Engineer: An arginine on a target loop, paired with two acidic binder side chains, marks this site on RluA, a bacterial dual-specificity RNA pseudouridine synthase.

The target sequence is: MVAFDKPTGLLSVPGIGPEKADCLASRAENAISGTRIVHRLDRDTSGVIVLARDADTHRELSRQFHDRETDKTYFAVVAGTVLGEEGLIDAPLRKDLDRPPRHLVDQVQGKSAQTRWCVEARGCAPERTLLKFEPHTGRTHQLRIHACVLGHPILGDDLYAPPETVQAADRLMLHAAELVVTHPRSGERIQLVAPVPFAL

The starting 80-residue minibinder is: MTAEEKLKLFLSDEEVERLKENFGDLDEDVDPKIEGKKSKDGKKRYYVLQVDLYGKPKDKSKPFPFRLVLVEEDKDLEKR

Backbone model:
Amino acid sequence: MVAFDKPTGLLSVPGIGPEKADCLASRAENAISGTRIVHRLDRDTSGVIVLARDADTHRELSRQFHDRETDKTYFAVVAGTVLGEEGLIDAPLRKDLDRPPRHLVDQVQGKSAQTRWCVEARGCAPERTLLKFEPHTGRTHQLRIHACVLGHPILGDDLYAPPETVQAADRLMLHAAELVVTHPRSGERIQLVAPVPFAL
Amino acid sequence: MTAEEKLKLFLSDEEVERLKENFGDLDEDVDPKIEGKKSKDGKKRYYVLQVDLYGKPKDKSKPFPFRLVLVEEDKDLEKR
């Protein structure tokens, strides 16, 4: 298997049209042939993404993500002062068919989505909070929407944050810092780390 | 060991040449880190290689590296 530290602003997989063909998957294939996608990060999310190098590895890693046997850790800078030290966000998500590419909370038709969070640090000028997120599910835009459910949008989130919060950072302040997977051949737990590229 | 020699423990010669085509020559600024790990039962050893690679043209001022993470069993390394 191969892992990358995906930069912000790069798609994980190709989009529609030739202008969206450049992505992590195509760059990985050009660098090391036979790489296969097993999971995705949002275009603007940075951090750890793992790829398979062969079909057997692809099948085993894909199974681990599907069966929720991976452990994921993200860091985000959110607007304002988060009250409390930790919690669980449990809000089901679905596509917003009226406003693509957005997703939304839907208690009736949404798919299950859970995120644990804790406060890592607080800033006071301006008020902002560094959160650690541990998602138990992998829904599209889950952490971005769950930050809004918490009442604290992620800085630089151009889909879900108000204008002043979007303008408070030069990127989406969300990073996939750690991924723990089971090595397909050994059965051992492997920790993959990408250092957080931002601070409060 | 050189960066190229470290990578050849994990990759074929052809794969290493393809990396050099995409990221340029592997100079002293390319510093692969290799860590040995053991299985829970202690019967198998694994090596994890991590390295930052930069796109062409090489520009370290940009936030993007390709961080390559390779994992091989000790048996596979003994063949190389």

Analyst: All structures and binding outcomes here are computed, not measured.

Engineer: True or false: K38L, in the binder's first strand, would outperform the starting design.

Analyst: False, the two are predicted to tie. Lys38 has no lasting target contact, and the leucine's placement is uncertain. The start remains the running best.

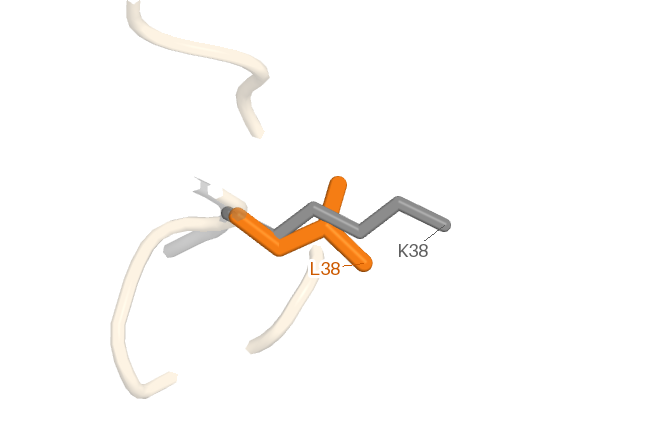
K38L, with the old side chain gray and the new orange; target residues, blue in close-ups, are too distant to appear. The close-ups each come from a single predicted structure, whose polar contacts are dashed; the text goes by what most predictions agree on, which may be fewer bonds.

Engineer: Does L11E, in a loop, make a better or worse binder?

Analyst: Neither; predicted binding is comparable, so Leu11 stays. Leucine only grazes the target's Arg53, whereas glutamate forms a salt bridge with it. However, the binder's Glu72 loses its own bridge to Arg53, so the changes may cancel.

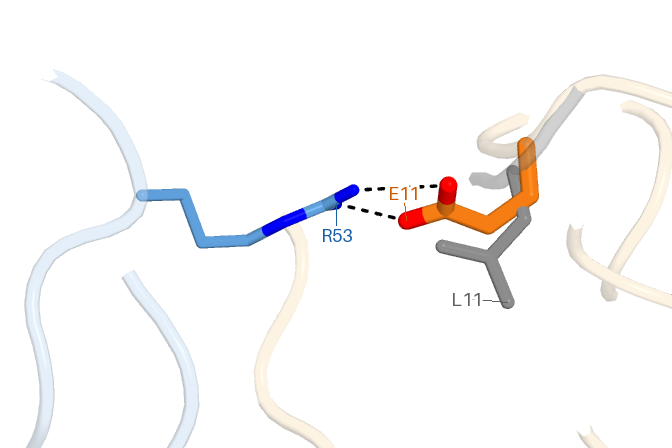
L11E beside the target's Arg53.

Engineer: Does the loop substitution K44I damage the interface?

Analyst: No, it is predicted to benefit binding, and it is carried forward. Lys44 hardly reaches the target's Arg185, while isoleucine rests against Arg185 and Ser186. A nonpolar side chain probably approaches arginine more easily than another positive charge does.

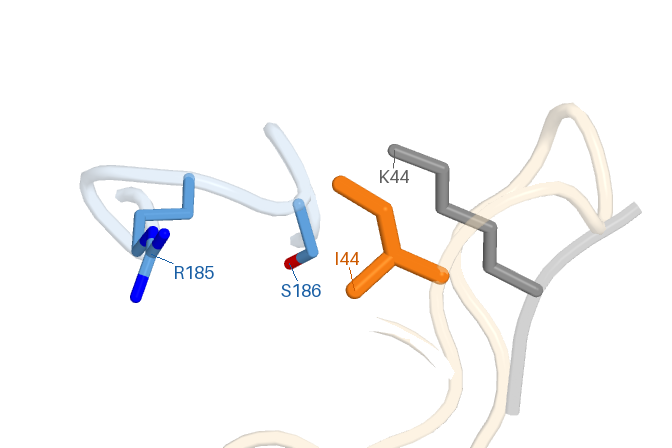
K44I with the target's Arg185 and Ser186.

Engineer: If built, would a mutant with E15F, in the second helix, beat the running best?

Analyst: Probably not; it is expected to fall short. Glu15 skims the target's Ala31, Ile32 and Ser33. Phenylalanine settles on Ile32, but the binder's Leu11, Arg18 and Leu19 lose contacts along that stretch, suggesting that the ring displaces its neighbours.

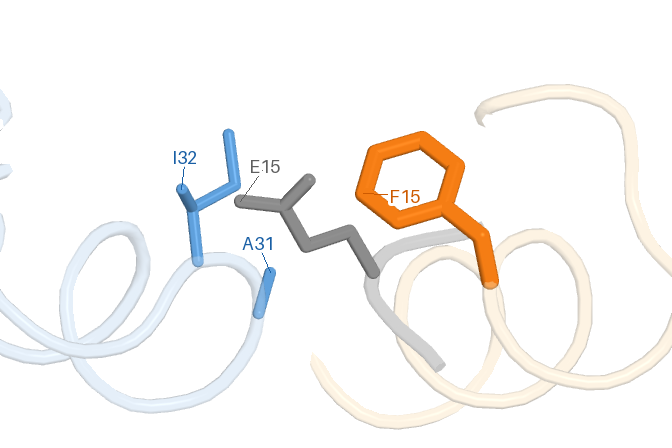
E15F near the target's Ala31 and Ile32.

Engineer: Does E73D, in the third strand, reduce binding?

Analyst: No, predicted binding increases, making this the running best. Both acids form a salt bridge with the target's Arg185, and the binder's Lys75 now touches that arginine too. The shorter acid may keep the charge pair while letting its neighbours fit better.

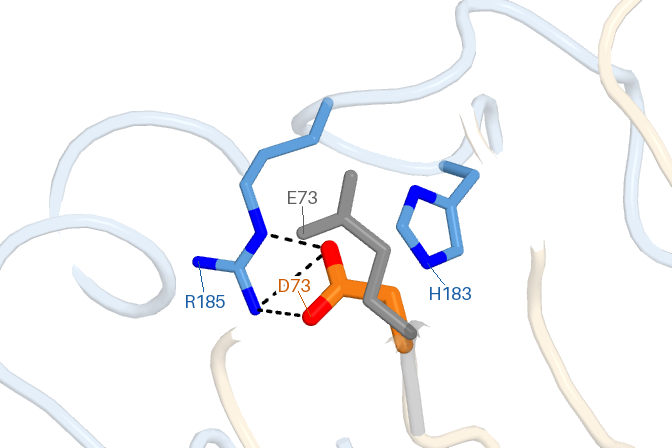
E73D with the target's His183 and Arg185.

Engineer: True or false: the loop mutant P57I would outperform the running best.

Analyst: True, by a large predicted margin, and it is kept. Pro57 has no consistent partner, but isoleucine lies against the target's Pro7. The backbone of binder Lys56 also gains a hydrogen bond to target Arg27, and binder Phe64 reaches target Asp5 and Lys6. Removing proline's constraint may help the whole loop settle.

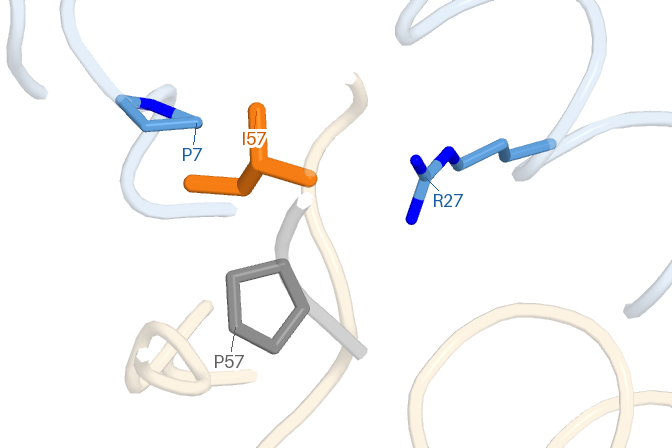
P57I with the target's Pro7 and Arg27.

Engineer: Is the binder better or worse with V69P, in the third strand?

Analyst: Far worse, as modelled. Proline retains valine's backbone hydrogen bond to target Ala3 and its contact with Leu192, but the binder's Phe64 and Phe66 lose packing. Proline suits strands poorly and may distort the preceding loop.

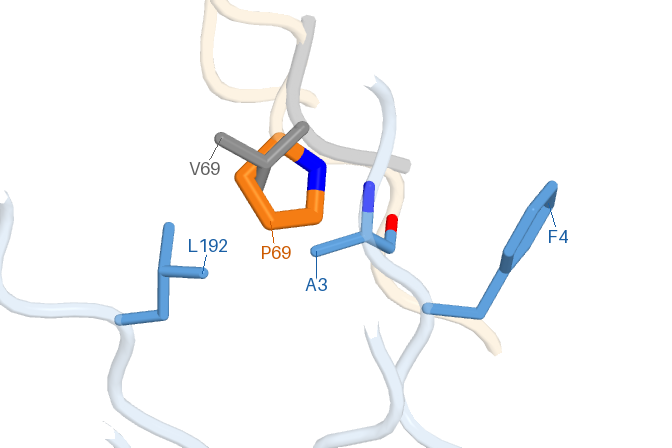
V69P with the target's Ala3, Phe4 and Leu192.

Engineer: Would F23Q, in the second helix, damage the interface?

Analyst: Yes, predicted binding suffers greatly. Phe23 nestles among the target's Phe4, Leu24, Arg27, Ala28 and Ala31, and glutamine holds on to none of them. This largely nonpolar patch apparently needs a hydrophobic partner.

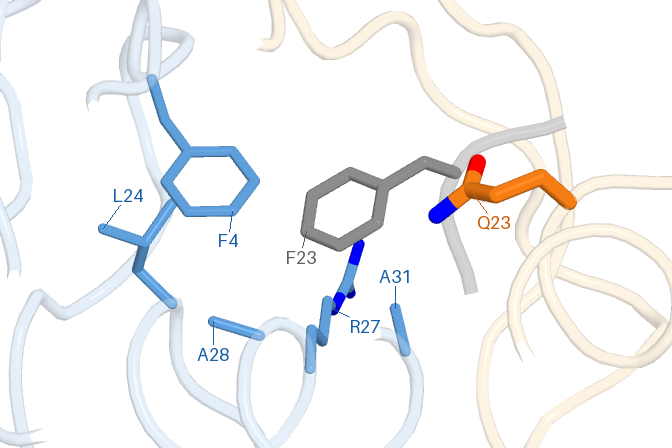
F23Q with the target's Phe4, Leu24, Arg27, Ala28 and Ala31.

Engineer: Would R80E, at the binder's C-terminus, beat the running best?

Analyst: Probably not; it is predicted to fall short. Arg80 lies against the target's Arg53 despite their like charges, while glutamate finds no stable partner. The packing may be worth more than the repulsion costs.

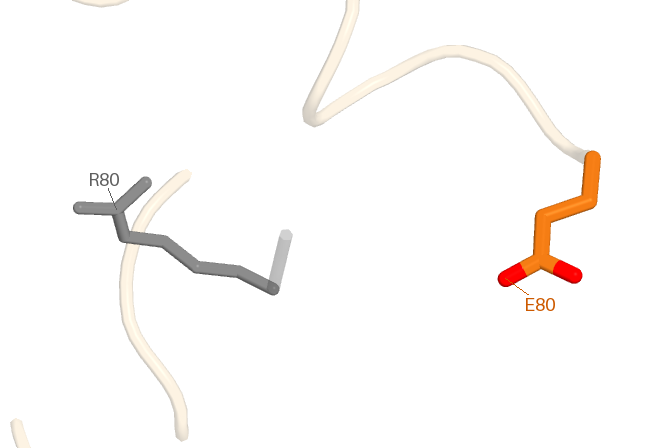
R80E, with no target residue near enough to draw.

Engineer: Does F66Y, in the loop before the third strand, reduce binding?

Analyst: Yes, computed binding drops. Phe66 touches the target's Pro7, Leu10 and Leu24, and its backbone hydrogen-bonds with that of Asp5. Tyrosine keeps only Pro7, perhaps because its hydroxyl fits poorly beside the leucines.

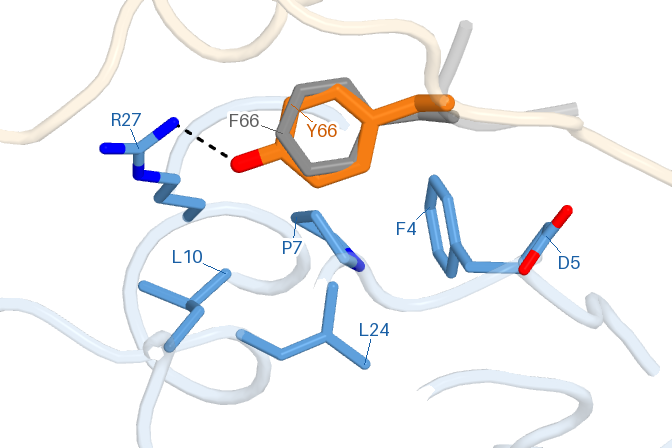
F66Y with target residues including Asp5, Pro7, Leu10 and Leu24.

Engineer: True or false: D73N, in the third strand, would outperform the running best.

Analyst: False, it is predicted to underperform badly. Asparagine still touches the target's Arg185 but loses aspartate's salt bridge to it and the contact with His183. The side chains are similar in size, which points to charge.

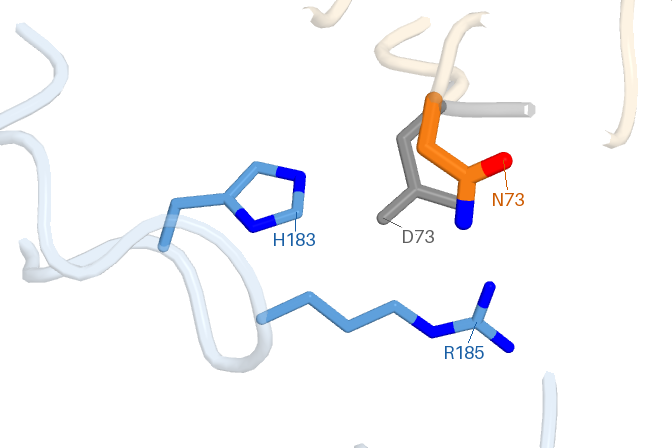
D73N with the target's His183 and Arg185.

Engineer: Does the loop substitution F64V give a better or worse binder?

Analyst: Neither; computed binding stays comparable, and the running best keeps Phe64. The ring spans the target's Asp5, Lys6 and Pro7, while the smaller valine reaches only Pro7. The ring's extra contacts appear to add little.

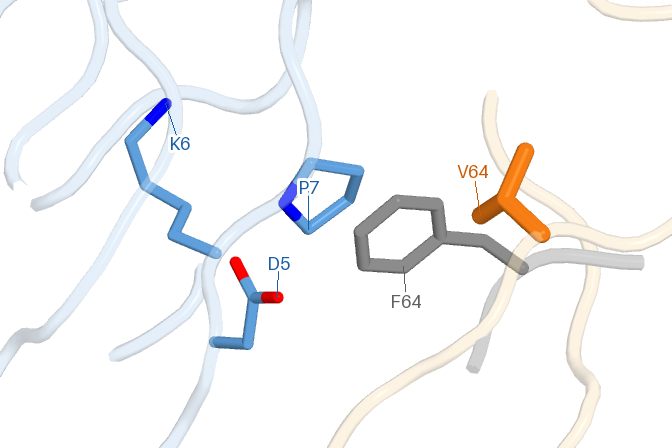
F64V with the target's Asp5, Lys6 and Pro7.

Engineer: Does D76L, in the third helix, harm the interface?

Analyst: Yes, modelled binding suffers severely. Asp76 forms a salt bridge with target Arg185 while sitting near the like-charged target Asp54. Leucine merely brushes Asp54, so the lost bridge seems to outweigh any relief from repulsion.

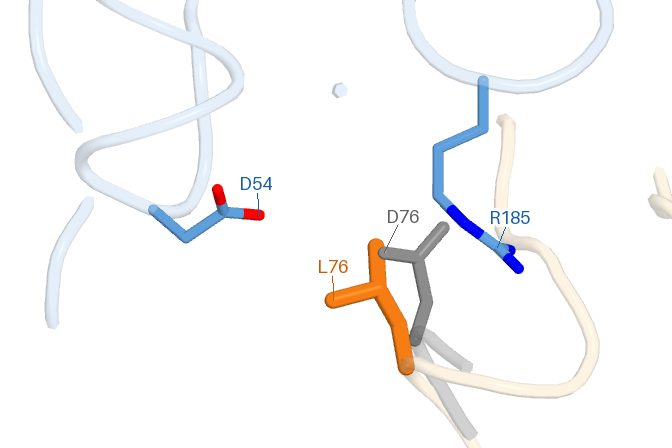
D76L with the target's Asp54 and Arg185.

Engineer: If built, would a mutant with F10D, in the first helix, beat the running best?

Analyst: Probably not; it is expected to fall far short. Phe10 scarcely meets the target's Arg53. Aspartate forms a salt bridge there, but the binder's Glu15 loses its bridge to Arg53. The acids may compete, though that alone hardly explains so large a drop.

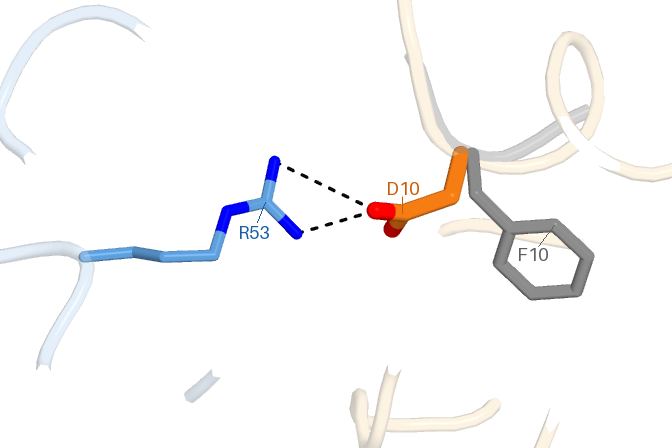
F10D beside the target's Arg53.

Engineer: Does E15N, in the second helix, reduce binding?

Analyst: Yes, predicted binding falls sharply. Asparagine keeps glutamate's contacts with target Ile32 and Ser33, even adding a hydrogen bond, but loses the salt bridge to target Arg53. Together with E15F, this suggests the position prefers an acid.

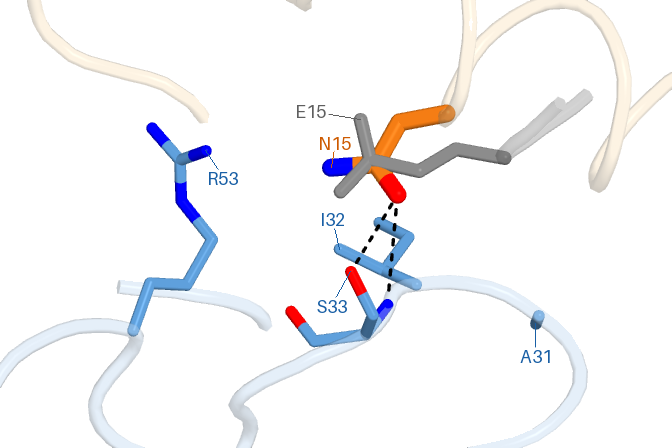
E15N with the target's Ala31, Ile32, Ser33 and Arg53.

Engineer: Which design is best overall?

Analyst: The one carrying K44I, E73D and P57I, which is predicted to bind far better than the start, with a confidently modelled interface.

Its sequence is: MTAEEKLKLFLSDEEVERLKENFGDLDEDVDPKIEGKKSKDGKIRYYVLQVDLYGKIKDKSKPFPFRLVLVEDDKDLEKR

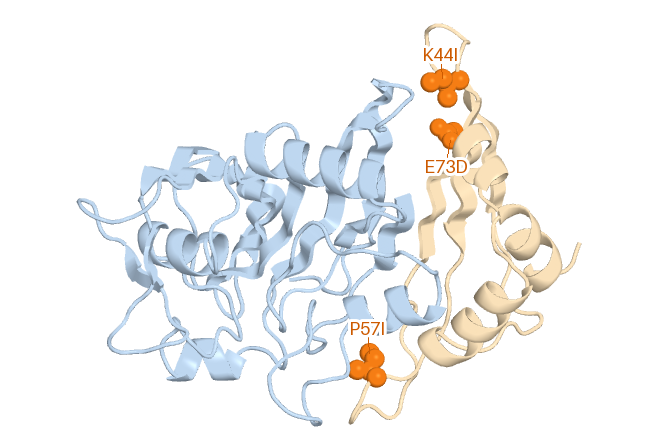
The final complex, with the target pale blue, the binder pale orange and the side chains that differ from the start as orange spheres.

Engineer: So what does this target want from a binder?

Analyst: The predictions favor a binder strand and adjoining loop that pair, backbone to backbone, with the target's Met1, Ala3 and Asp5. Around them, they favor hydrophobic binder side chains: Phe23 between target Phe4 and the neighbouring helix, Phe66 against target Leu10 and Leu24, Ile57 on target Pro7, and Ile44 beside target Arg185. They also favor binder acids facing the target's arginines, with Asp73 and Asp76 at Arg185, and Glu15 at Arg53.

On the binder, they argue against proline at position 69, a polar side chain at 23, an added hydroxyl at 66, charge reversal at 80, and neutralising the acids at 15, 73 or 76. Extra acids near target Arg53 bring no predicted gain, perhaps because they displace salt bridges already in place.